The binder covers a patch of strand edges and loops, plus a little helix, on a thioesterase domain-containing protein from Streptococcus. The surface there mixes charged and polar side chains with leucines and glycines. The binder is an antibody Fv, with a heavy chain (HC) and a light chain (LC) each numbered sequentially rather than by an antibody scheme. All structures and binding effects below are computed, and none is measured.

Target sequence: MTTEVTESALNYYGNAHGGYLFTLCDQMAGIMARSTGVDAVTLQANVNYLKAGHLGDRLTIEGTFLHKGRKAQLIEVTARNQDGLLLTKVSVTMFVTS

Starting Fv: VH: QVQLTESGPGLVAPSQSLSITCTVSGFSLTSYQLHWVRQPPGKGLEWLVVILGKGKKFYNSALKSRLSISKDNSKSQVFLKMNSLQTDDTAMYYCARERAMDYWGQGTTLTVSS VL: DIELTQSPATLSVTPGDSVSLSCRASQSVSSYLHWYQQKSHESPRLLIKYADILESGIPSRFSGSGSGTDFTLSINSVETEDFGMYFCQQSYGNSYTFGGGTKLEIK

The predicted pose of the binder on its target:
């Protein structure tokens, strides 16, 4: 999944808002969970904000399954800028509801 | 293949305006930011201006009053205008792509002389 | 405005030597510091991006380090094609600045 950092995504200091980066990563986890044919909601997430994103950055959001259980899925999600710089890393536990 | 090519007038008299064009290929100006950077003969690099993919612009504060940048996304062209030229504006003018400037044009020489 | 100070201004070495070039920022640029090589009559060439990431196609004898205000470009075993100018450039936010350059020349 790719997206661009726009002005509405900026925090007070002019950087991409942490909540914006987290939301993109959580959305990716949801998409990945649903791609396995289930309904799921986020149960837990741990986020590390490593580098600032800036206006005009093109972000790549990628997820990897660490565990694909019947009731729980564990997904690692990364946000990188156009140059491959790792900005944010999230570990997401999805709870299967279907 | 990513390519950038600058074109300009070469020689301009003092007090006139510079107009130079960067023509790009291999990528879209709607997604990539483009810079103008100059280098006087035998001297270092000076950043002038950037235009972002969505059209937002940021200028070197010392030169802002004399600079304008625009682009035509459909023609893959970025335009630099600099007013009130003086002899110390003599330089090689480059366009370059992205925040870490990964691709540069070959440059176009501007000489400001009577 | 963020100023970048490069030192030394000139560095004279023999091929095979290992060298370090310094770039100091007047305020923190985080990791948003890039290094360029420029040979005579050529456009600048990106070597290192974001302080320590080697650009694709650049020889592994080049490396970068640092964060905040102090940055170093290292060349392990200088080769004859490495002589030329080296510039640092900051890109923190949407402010852009080049350092004054370091000339790497043959002794």
């Amino acid at each position: 999944m790719t997206t661009e950092v726009t002005e509405s995504a900026l925090n007070y200091y002019g950087n991409a808002h942490g909540g914006y980066l987290f939301t993109l990563c959580d959305q990716m986890a949801g998409i990945m969970a649903r791609s396995t044919g289930v309904d799921a909601v986020t149960l837990q997430a741990n986020v590390n904000y490593l580098k600032a994103g800036h206006l005009g950055d093109r972000l790549t959001i990628e997820g990897t399954f660490l565990h694909k259980g019947r009731k729980a899925q564990l997904i690692e999600v990364t946000a990188r800028n156009q140059d491959g710089l790792l900005l944010t890393k999230v570990s997401v536990t999805m709870f299967v509801t279907s | 293949q990513v390519q950038l090519t600058e074109s300009g007038p070469g020689l301009v008299a003092p007090s006139q305006s510079l107009s130079i064009t960067c023509t790009v290929s291999g990528f879209s100006l709607t997604s990539y930011q483009l810079h103008w950077v100059r280098q006087p003969p035998g001297k270092g690099l000076e950043w002038l201006v950037v235009i972002l993919g969505k059209g937002k612009k940021f200028y070197n504060s010392a030169l802002k009053s004399r600079l304008s940048i625009s682009k035509d996304n459909s023609k893959s062209q970025v335009f630099l205008k600099m007013n009130s030229l003086q002899t110390d504006d003599t330089a090689m003018y480059y366009c370059a792509r992205e925040r870490a400037m990964d691709y540069w044009g070959q440059g176009t020489t501007l000489t400001v002389s009577s | 405005d963020i100023e970048l100070t490069q030192s030394p201004a000139t560095l004279s070495v023999t091929p095979g030597d290992s060298v370090s070039l310094s770039c100091r920022a007047s305020q923190s640029v985080s990791s948003y510091l890039h290094w360029y090589q420029q040979k005579s009559h050529e456009s600048p060439r990106l070597l290192i991006k974001y302080a320590d990431i080697l650009e694709s196609g650049i020889p592994s004898r080049f490396s970068g380090s640092g964060s905040g205000t102090d940055f170093t470009l290292s060349i392990n075993s200088v080769e004859t094609e490495d002589f030329g100018m080296y510039f640092c450039q900051q890109s923190y936010g949407n402010s852009y600045t080049f350092g004054g350059g370091t000339k790497l020349e043959i002794k």

Each step makes one or more substitutions in the parent, meaning the best design so far.

Swapped into the starting design, methionine in place of LC Ile53 is predicted to boost binding. The starting Fv has no reliable docked position, whereas this one settles with Met53, in CDR-L2, against target Gly84 and Leu85. A flexible, unbranched side chain may fit that small nonpolar patch more easily than isoleucine. This design becomes the parent.

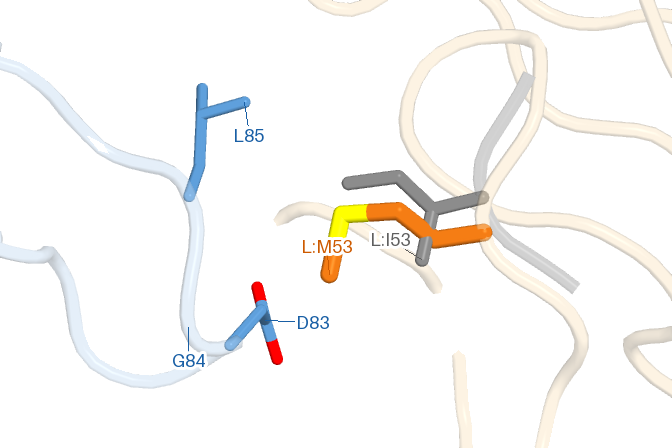
Methionine in place of LC Ile53 near target Asp83, Gly84 and Leu85, with the old side chain gray, the new one orange and the target blue. These views use one predicted model apiece and draw its polar contacts as dashes; the discussion ignores those that don't recur across predictions.

Phenylalanine in place of HC Lys56, leucine in place of HC Arg99 and arginine in place of LC Tyr32 are together unfavorable for predicted binding. In the parent, Lys56 (CDR-H2) forms a salt bridge with target Glu7, and Arg99 (CDR-H3) forms another with target Asp57. Tyr32 (CDR-L1) lies against target His54 and Leu85 and hydrogen bonds to the Ala52 backbone. The variant cannot be placed with confidence and is dropped. Losing two charge pairs is a plausible cause, though the three effects cannot be separated.

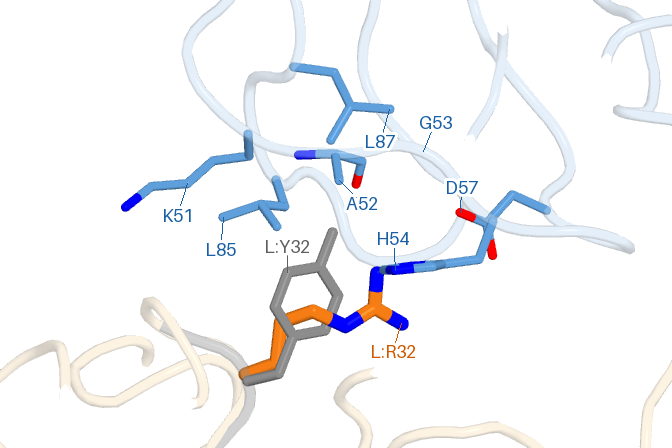
Arginine in place of LC Tyr32, laid onto the parent's pose near target Ala52, His54 and Leu85.

With aspartate in place of HC Leu29 and tyrosine in place of HC Glu98, predicted binding improves. Target Arg58 changes partners: its salt bridge to Glu98 in CDR-H3 gives way to one with Asp29 in CDR-H1, where leucine made no lasting contact. Tyr98 rests against target Gln82. HC Gln33 also gains hydrogen bonds to target Gln82 and the Gly56 backbone, although a few contacts elsewhere lapse. The pair seems to keep Arg58 compensated while giving Gln82 a ring to lean on, and both substitutions are kept.

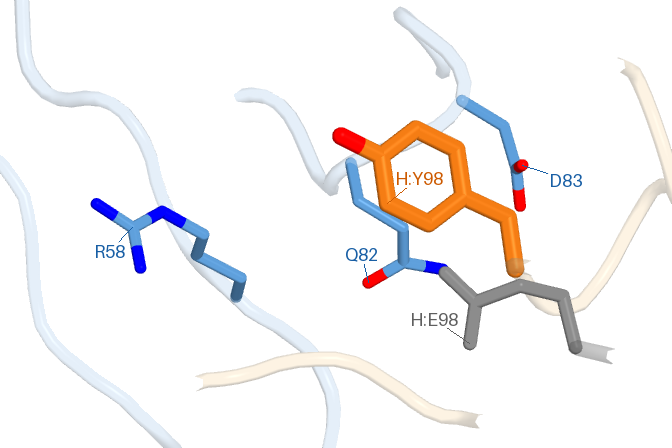
Tyrosine in place of HC Glu98, with target Arg58, Gln82 and Asp83.

Introduced into the parent, tryptophan in place of HC Asp29, arginine in place of LC Lys49 and lysine in place of LC Tyr50 produce a large predicted loss in binding. Tryptophan cannot supply the salt bridge to target Arg58. Framework Lys49 had hydrogen bonded to the target's Asp83 backbone, while Tyr50 (CDR-L2) had bonded to target Asn81 and Asp83 and covered Leu85. No dependable pose remains, so extra positive charge near Asp83 does not rescue this combination. The parent stays.

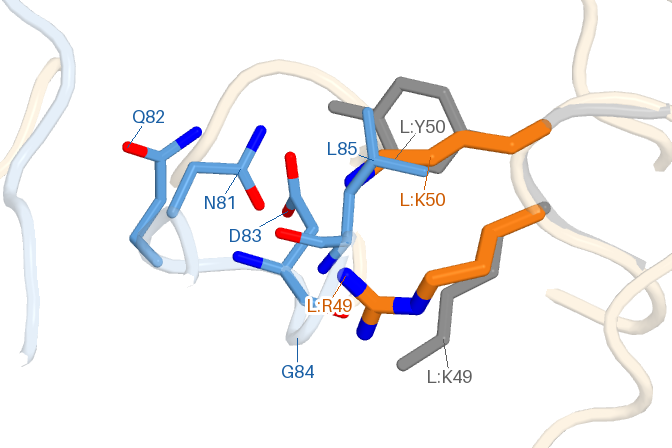
Lysine in place of LC Tyr50 and arginine in place of LC Lys49, overlaid on the parent's pose near target Asn81, Asp83 and Leu85.

For aspartate in place of HC Ser31 with leucine in place of HC Phe58, the model gives severely impaired binding. Ser31 (CDR-H1) only grazes target Glu4 and Arg58, and aspartate finds no steady partner. Phe58 (CDR-H2) sits against target Leu55, a contact that the smaller leucine loses. The hydrogen bond from HC Gln33 to target Gln82 goes too. Thinner cover over Leu55 may be part of the cost, and neither substitution is retained.

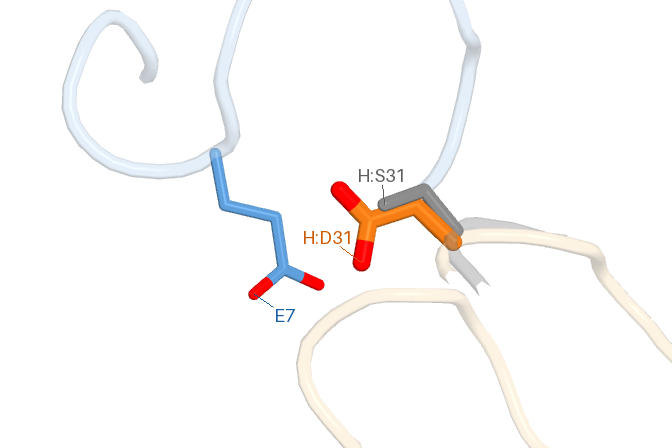
Aspartate in place of HC Ser31, with the parent laid onto the new pose and target Glu7 drawn.

Arginine in place of HC Gln33 makes the predicted hold on the target far looser. This CDR-H1 glutamine bridges the target's Gly56 backbone and Gln82, and with arginine the complex no longer docks convincingly. An amide can both donate and accept hydrogen bonds, while arginine's longer, charged side chain only donates, so it probably fits neither the space nor the partners. Gln33 stays.

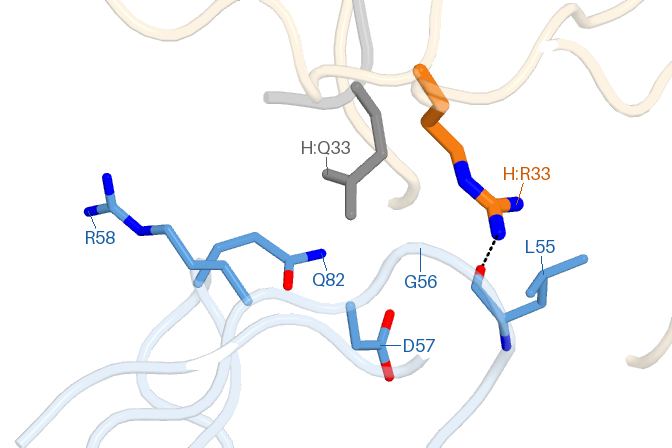
Arginine in place of HC Gln33, with target Gly56, Asp57, Arg58 and Gln82.

Swapped into the parent, phenylalanine in place of HC Lys54 boosts predicted binding. Both residues make a backbone hydrogen bond from CDR-H2 to target Glu4 and touch Glu4 and Thr6, but the ring also reaches Glu7 and Leu55. Neighboring HC Gly53 adds its own backbone bond to Glu4, while LC Ser31 loses a bond to target Lys51. Despite the nearby acids, this site appears to reward broad packing more than positive charge. Phe54 is carried forward.

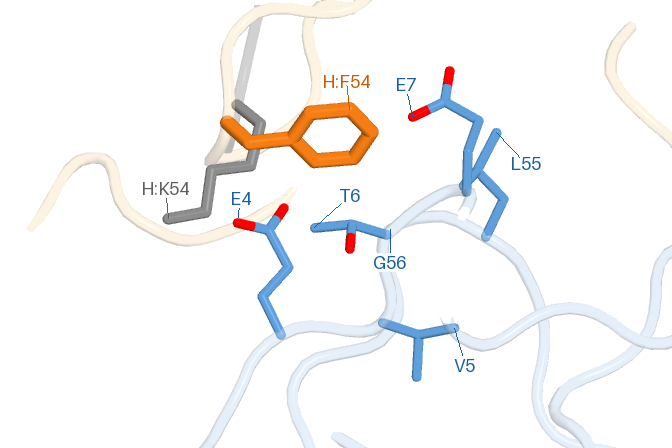
Phenylalanine in place of HC Lys54, with target Glu4, Thr6, Glu7 and Leu55.

Aspartate in place of HC Phe54, glutamate in place of HC Tyr98 and aspartate in place of LC Asn94 are together strongly unfavorable for predicted binding. Asp54 merely brushes target Glu4, giving up the ring's packing and the backbone bond. Glu98 regains its salt bridge to target Arg58, but HC Gln33 loses Gln82, and HC Asp102 ends up near the like-charged target Asp83. Position 94 in CDR-L3 has no steady contact either way. Added acid beside an already acidic surface is a likely problem, and the variant is discarded.

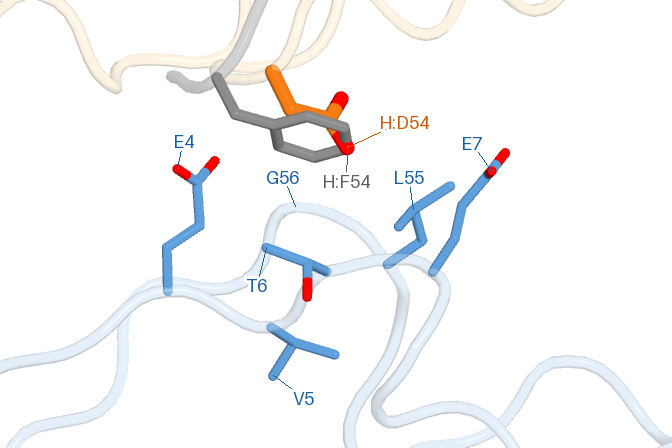
Aspartate in place of HC Phe54, with target Glu4, Thr6, Glu7 and Leu55.

After valine in place of LC Tyr32 and proline in place of LC Ser95, predicted binding remains comparable. Tyr32 hydrogen bonds to target His54 and packs against it, whereas valine hardly reaches it. Position 95 in CDR-L3 stays clear of the target. The tyrosine contact seems to be worth little, but with no gain the parent is unchanged.

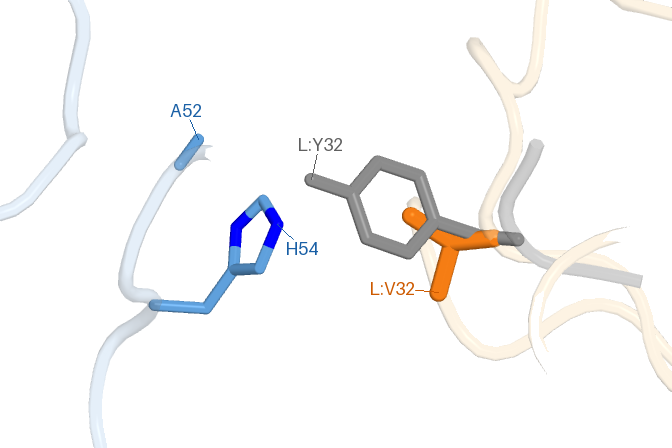
Valine in place of LC Tyr32, with target Ala52 and His54.

Introduced alone, isoleucine in place of LC Tyr32 produces no net change in predicted binding. It too gives up the hydrogen bond and only skims target His54. With no second substitution to mask the effect, this is firmer evidence that the ring is dispensable. The parent again stays.

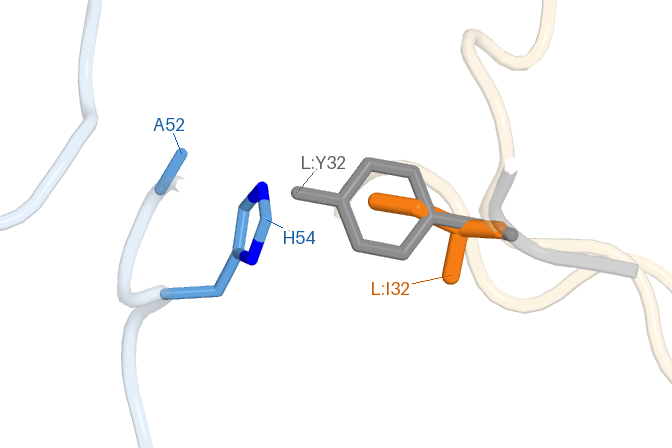
Isoleucine in place of LC Tyr32, with target Ala52 and His54.

For asparagine in place of HC Leu52, the model gives greatly impaired binding. This CDR-H2 leucine lies against target Leu55 and Gly56, and the variant has no trustworthy pose. The two side chains are similar in size, which points to polarity: an amide is costly to bury against a leucine. Leu52 is retained.

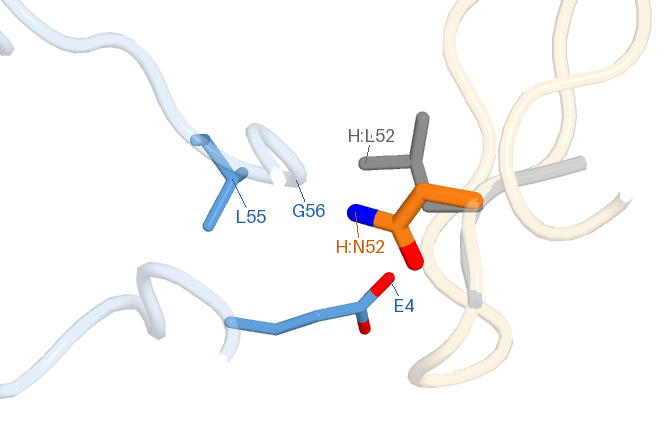
Asparagine in place of HC Leu52, with target Glu4, Leu55 and Gly56.

Arginine in place of HC Gly53, with histidine in place of both HC Arg99 and HC Ala100, leaves the predicted hold much looser. In the parent, the backbones of Gly53 and Ala100 (CDR-H3) bond to target Glu4 and Asp83 respectively, and Arg99 engages target Asp57 and the Leu55 backbone. The variant finds no convincing position and is set aside. Larger side chains could crowd those close backbone approaches, and a shorter, mostly neutral histidine is a poor stand-in for arginine, but the blame cannot be divided.

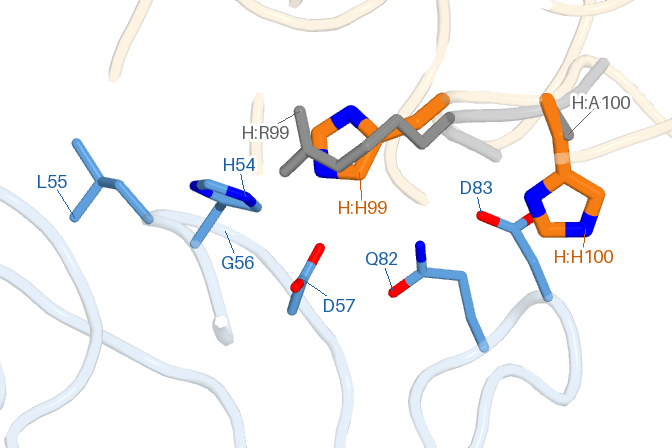
Histidine in place of HC Arg99 and HC Ala100, laid onto the parent's pose near target Leu55, Asp57 and Asp83.

Swapped into the parent, asparagine in place of LC Ser30, valine in place of LC Tyr32 and asparagine in place of LC Tyr92 are predicted to boost binding. Val32 again nearly loses target His54, but Asn92 in CDR-L3 now hydrogen bonds to it, where Tyr92 had no stable contact. Position 30 in CDR-L1 stays off the target, and HC Lys56 slips away from target Leu55. A compact polar partner for His54 may explain the gain, though it is not tested alone. All three are kept.

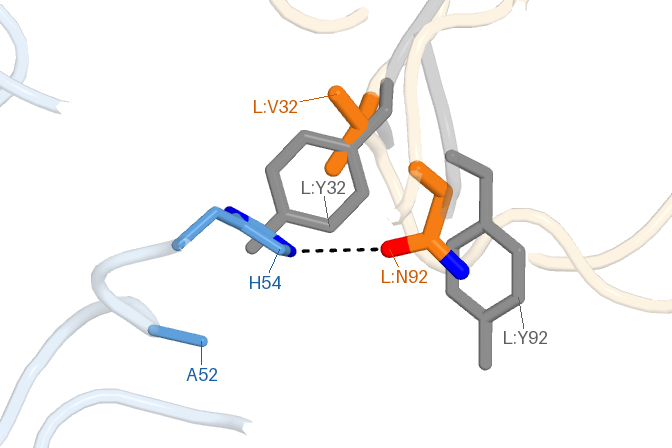
Valine in place of LC Tyr32 and asparagine in place of LC Tyr92, with target Ala52 and His54.

Leucine in place of HC Ser31, aspartate in place of HC Tyr32 and aspartate in place of LC Asn92 are together favorable for predicted binding. HC Tyr32 (CDR-H1) had leaned on target Arg58 and Gln82. Asp32 forms a salt bridge with Arg58, and HC Thr30 adds a hydrogen bond to the same arginine. Leu31 gives up serine's contact with Arg58, while Asp92 preserves the bond to target His54. Better pairing of Arg58 plausibly outweighs bringing Asp32 near target Glu4. This becomes the parent.

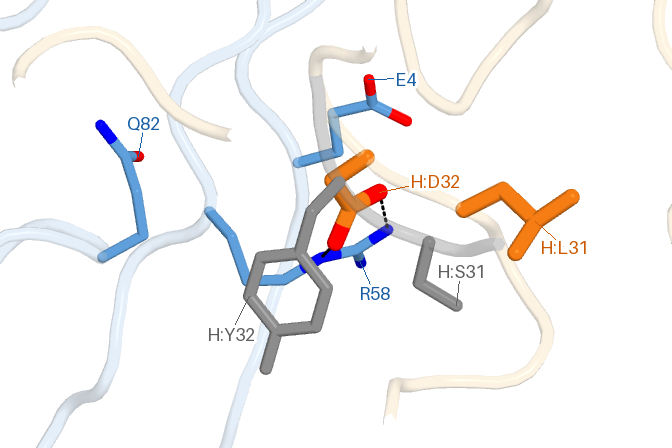
Aspartate in place of HC Tyr32 and leucine in place of HC Ser31, with target Glu4, Arg58 and Gln82.

With glutamate in place of HC Tyr98, predicted binding deteriorates sharply. Glutamate still touches target Gln82 and even adds a salt bridge to Arg58, but HC Thr30 loses its bond to that arginine and HC Asp32 no longer packs against it. The new acid seems to compete with CDR-H1 for Arg58, so an extra salt bridge need not be a gain. Tyr98 stays.

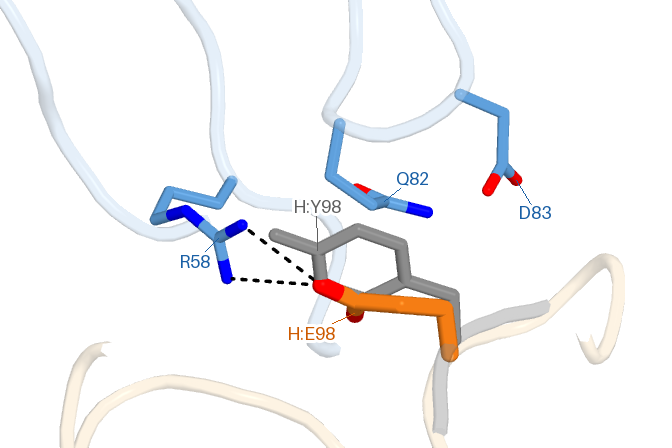
Glutamate in place of HC Tyr98, with target Arg58, Gln82 and Asp83.

Introduced into the parent, serine in place of LC Gly93 produces no net change in predicted binding. This CDR-L3 glycine only grazes target His54, and serine makes no steady contact. LC Asp92 picks up a backbone hydrogen bond to His54 without evident benefit, and the substitution is not adopted.

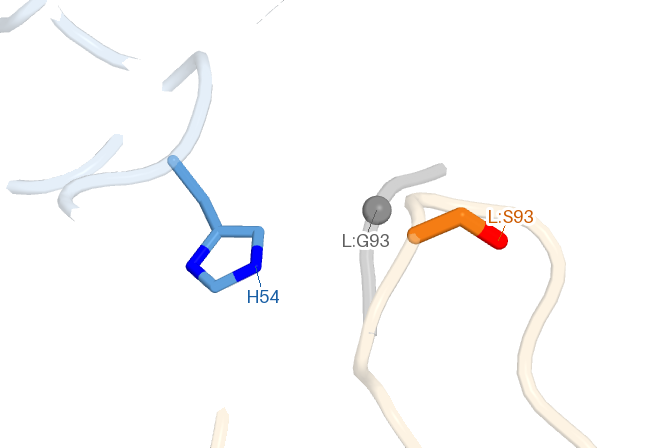
Serine in place of LC Gly93, with target His54.

For phenylalanine in place of HC Tyr98 with aspartate in place of LC Tyr50, the model gives heavily impaired binding. No reliable pose survives. Phenylalanine removes only a hydroxyl from the ring beside target Gln82. Aspartate removes the ring that covers target Asp83 and Leu85 and hydrogen bonds to Asn81 and Asp83, and it sets acid against acid. That makes position 50 the likelier cause, though this is an inference. The parent stands.

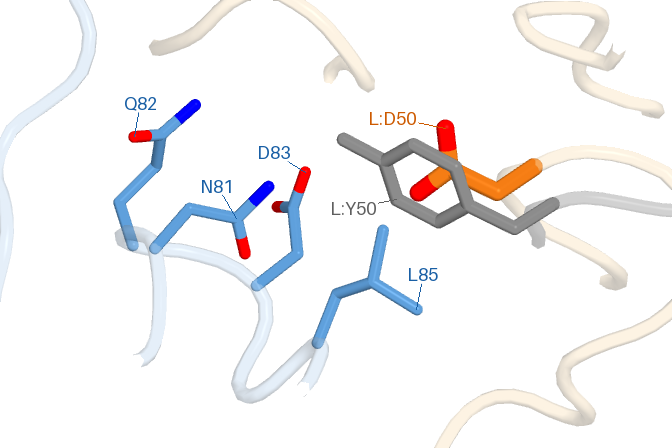
Aspartate in place of LC Tyr50, with target Asn81, Asp83 and Leu85.

The best design overall carries HC Asp29, Leu31, Asp32, Phe54 and Tyr98, with LC Asn30, Val32, Met53 and Asp92. It is predicted to bind far better than the start, through a confidently modelled interface.

Final Fv: VH: QVQLTESGPGLVAPSQSLSITCTVSGFSDTLDQLHWVRQPPGKGLEWLVVILGFGKKFYNSALKSRLSISKDNSKSQVFLKMNSLQTDDTAMYYCARYRAMDYWGQGTTLTVSS VL: DIELTQSPATLSVTPGDSVSLSCRASQSVNSVLHWYQQKSHESPRLLIKYADMLESGIPSRFSGSGSGTDFTLSINSVETEDFGMYFCQQSDGNSYTFGGGTKLEIK

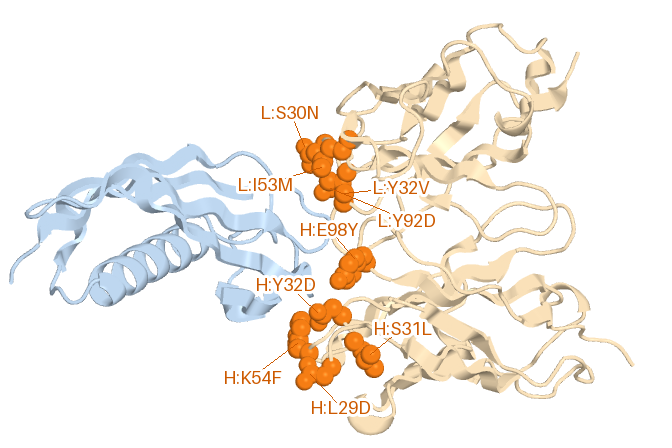
The final complex, with the target pale blue, the binder pale orange and side chains that differ from the start as orange spheres.

The predictions favor nonpolar cover around target Leu55, supplied by HC Leu52, Phe54 and Phe58, with Phe54 extending over Glu4 and Thr6. They favor a neutral amide at HC 33 between target Gly56 and Gln82, and tyrosine over glutamate at HC 98. On the target's Asn81 to Leu85 stretch, they favor methionine at LC 53 and keeping LC Tyr50 and Lys49. Small residues at HC 53 and 100 accompany close backbone contacts, although these, like LC 49 and 50, are changed only in groups.

Around that core, the preferred design pairs target Arg58 with HC Asp32 and Thr30, Asp57 with HC Arg99, and Glu7 with HC Lys56. A short polar side chain at LC 92 meets target His54, while LC 32 tolerates valine or isoleucine. The models argue against asparagine at HC 52, arginine at HC 33 and a competing acid at HC 98, and, less certainly, against trading the rings at HC 54 or LC 50 for charged side chains.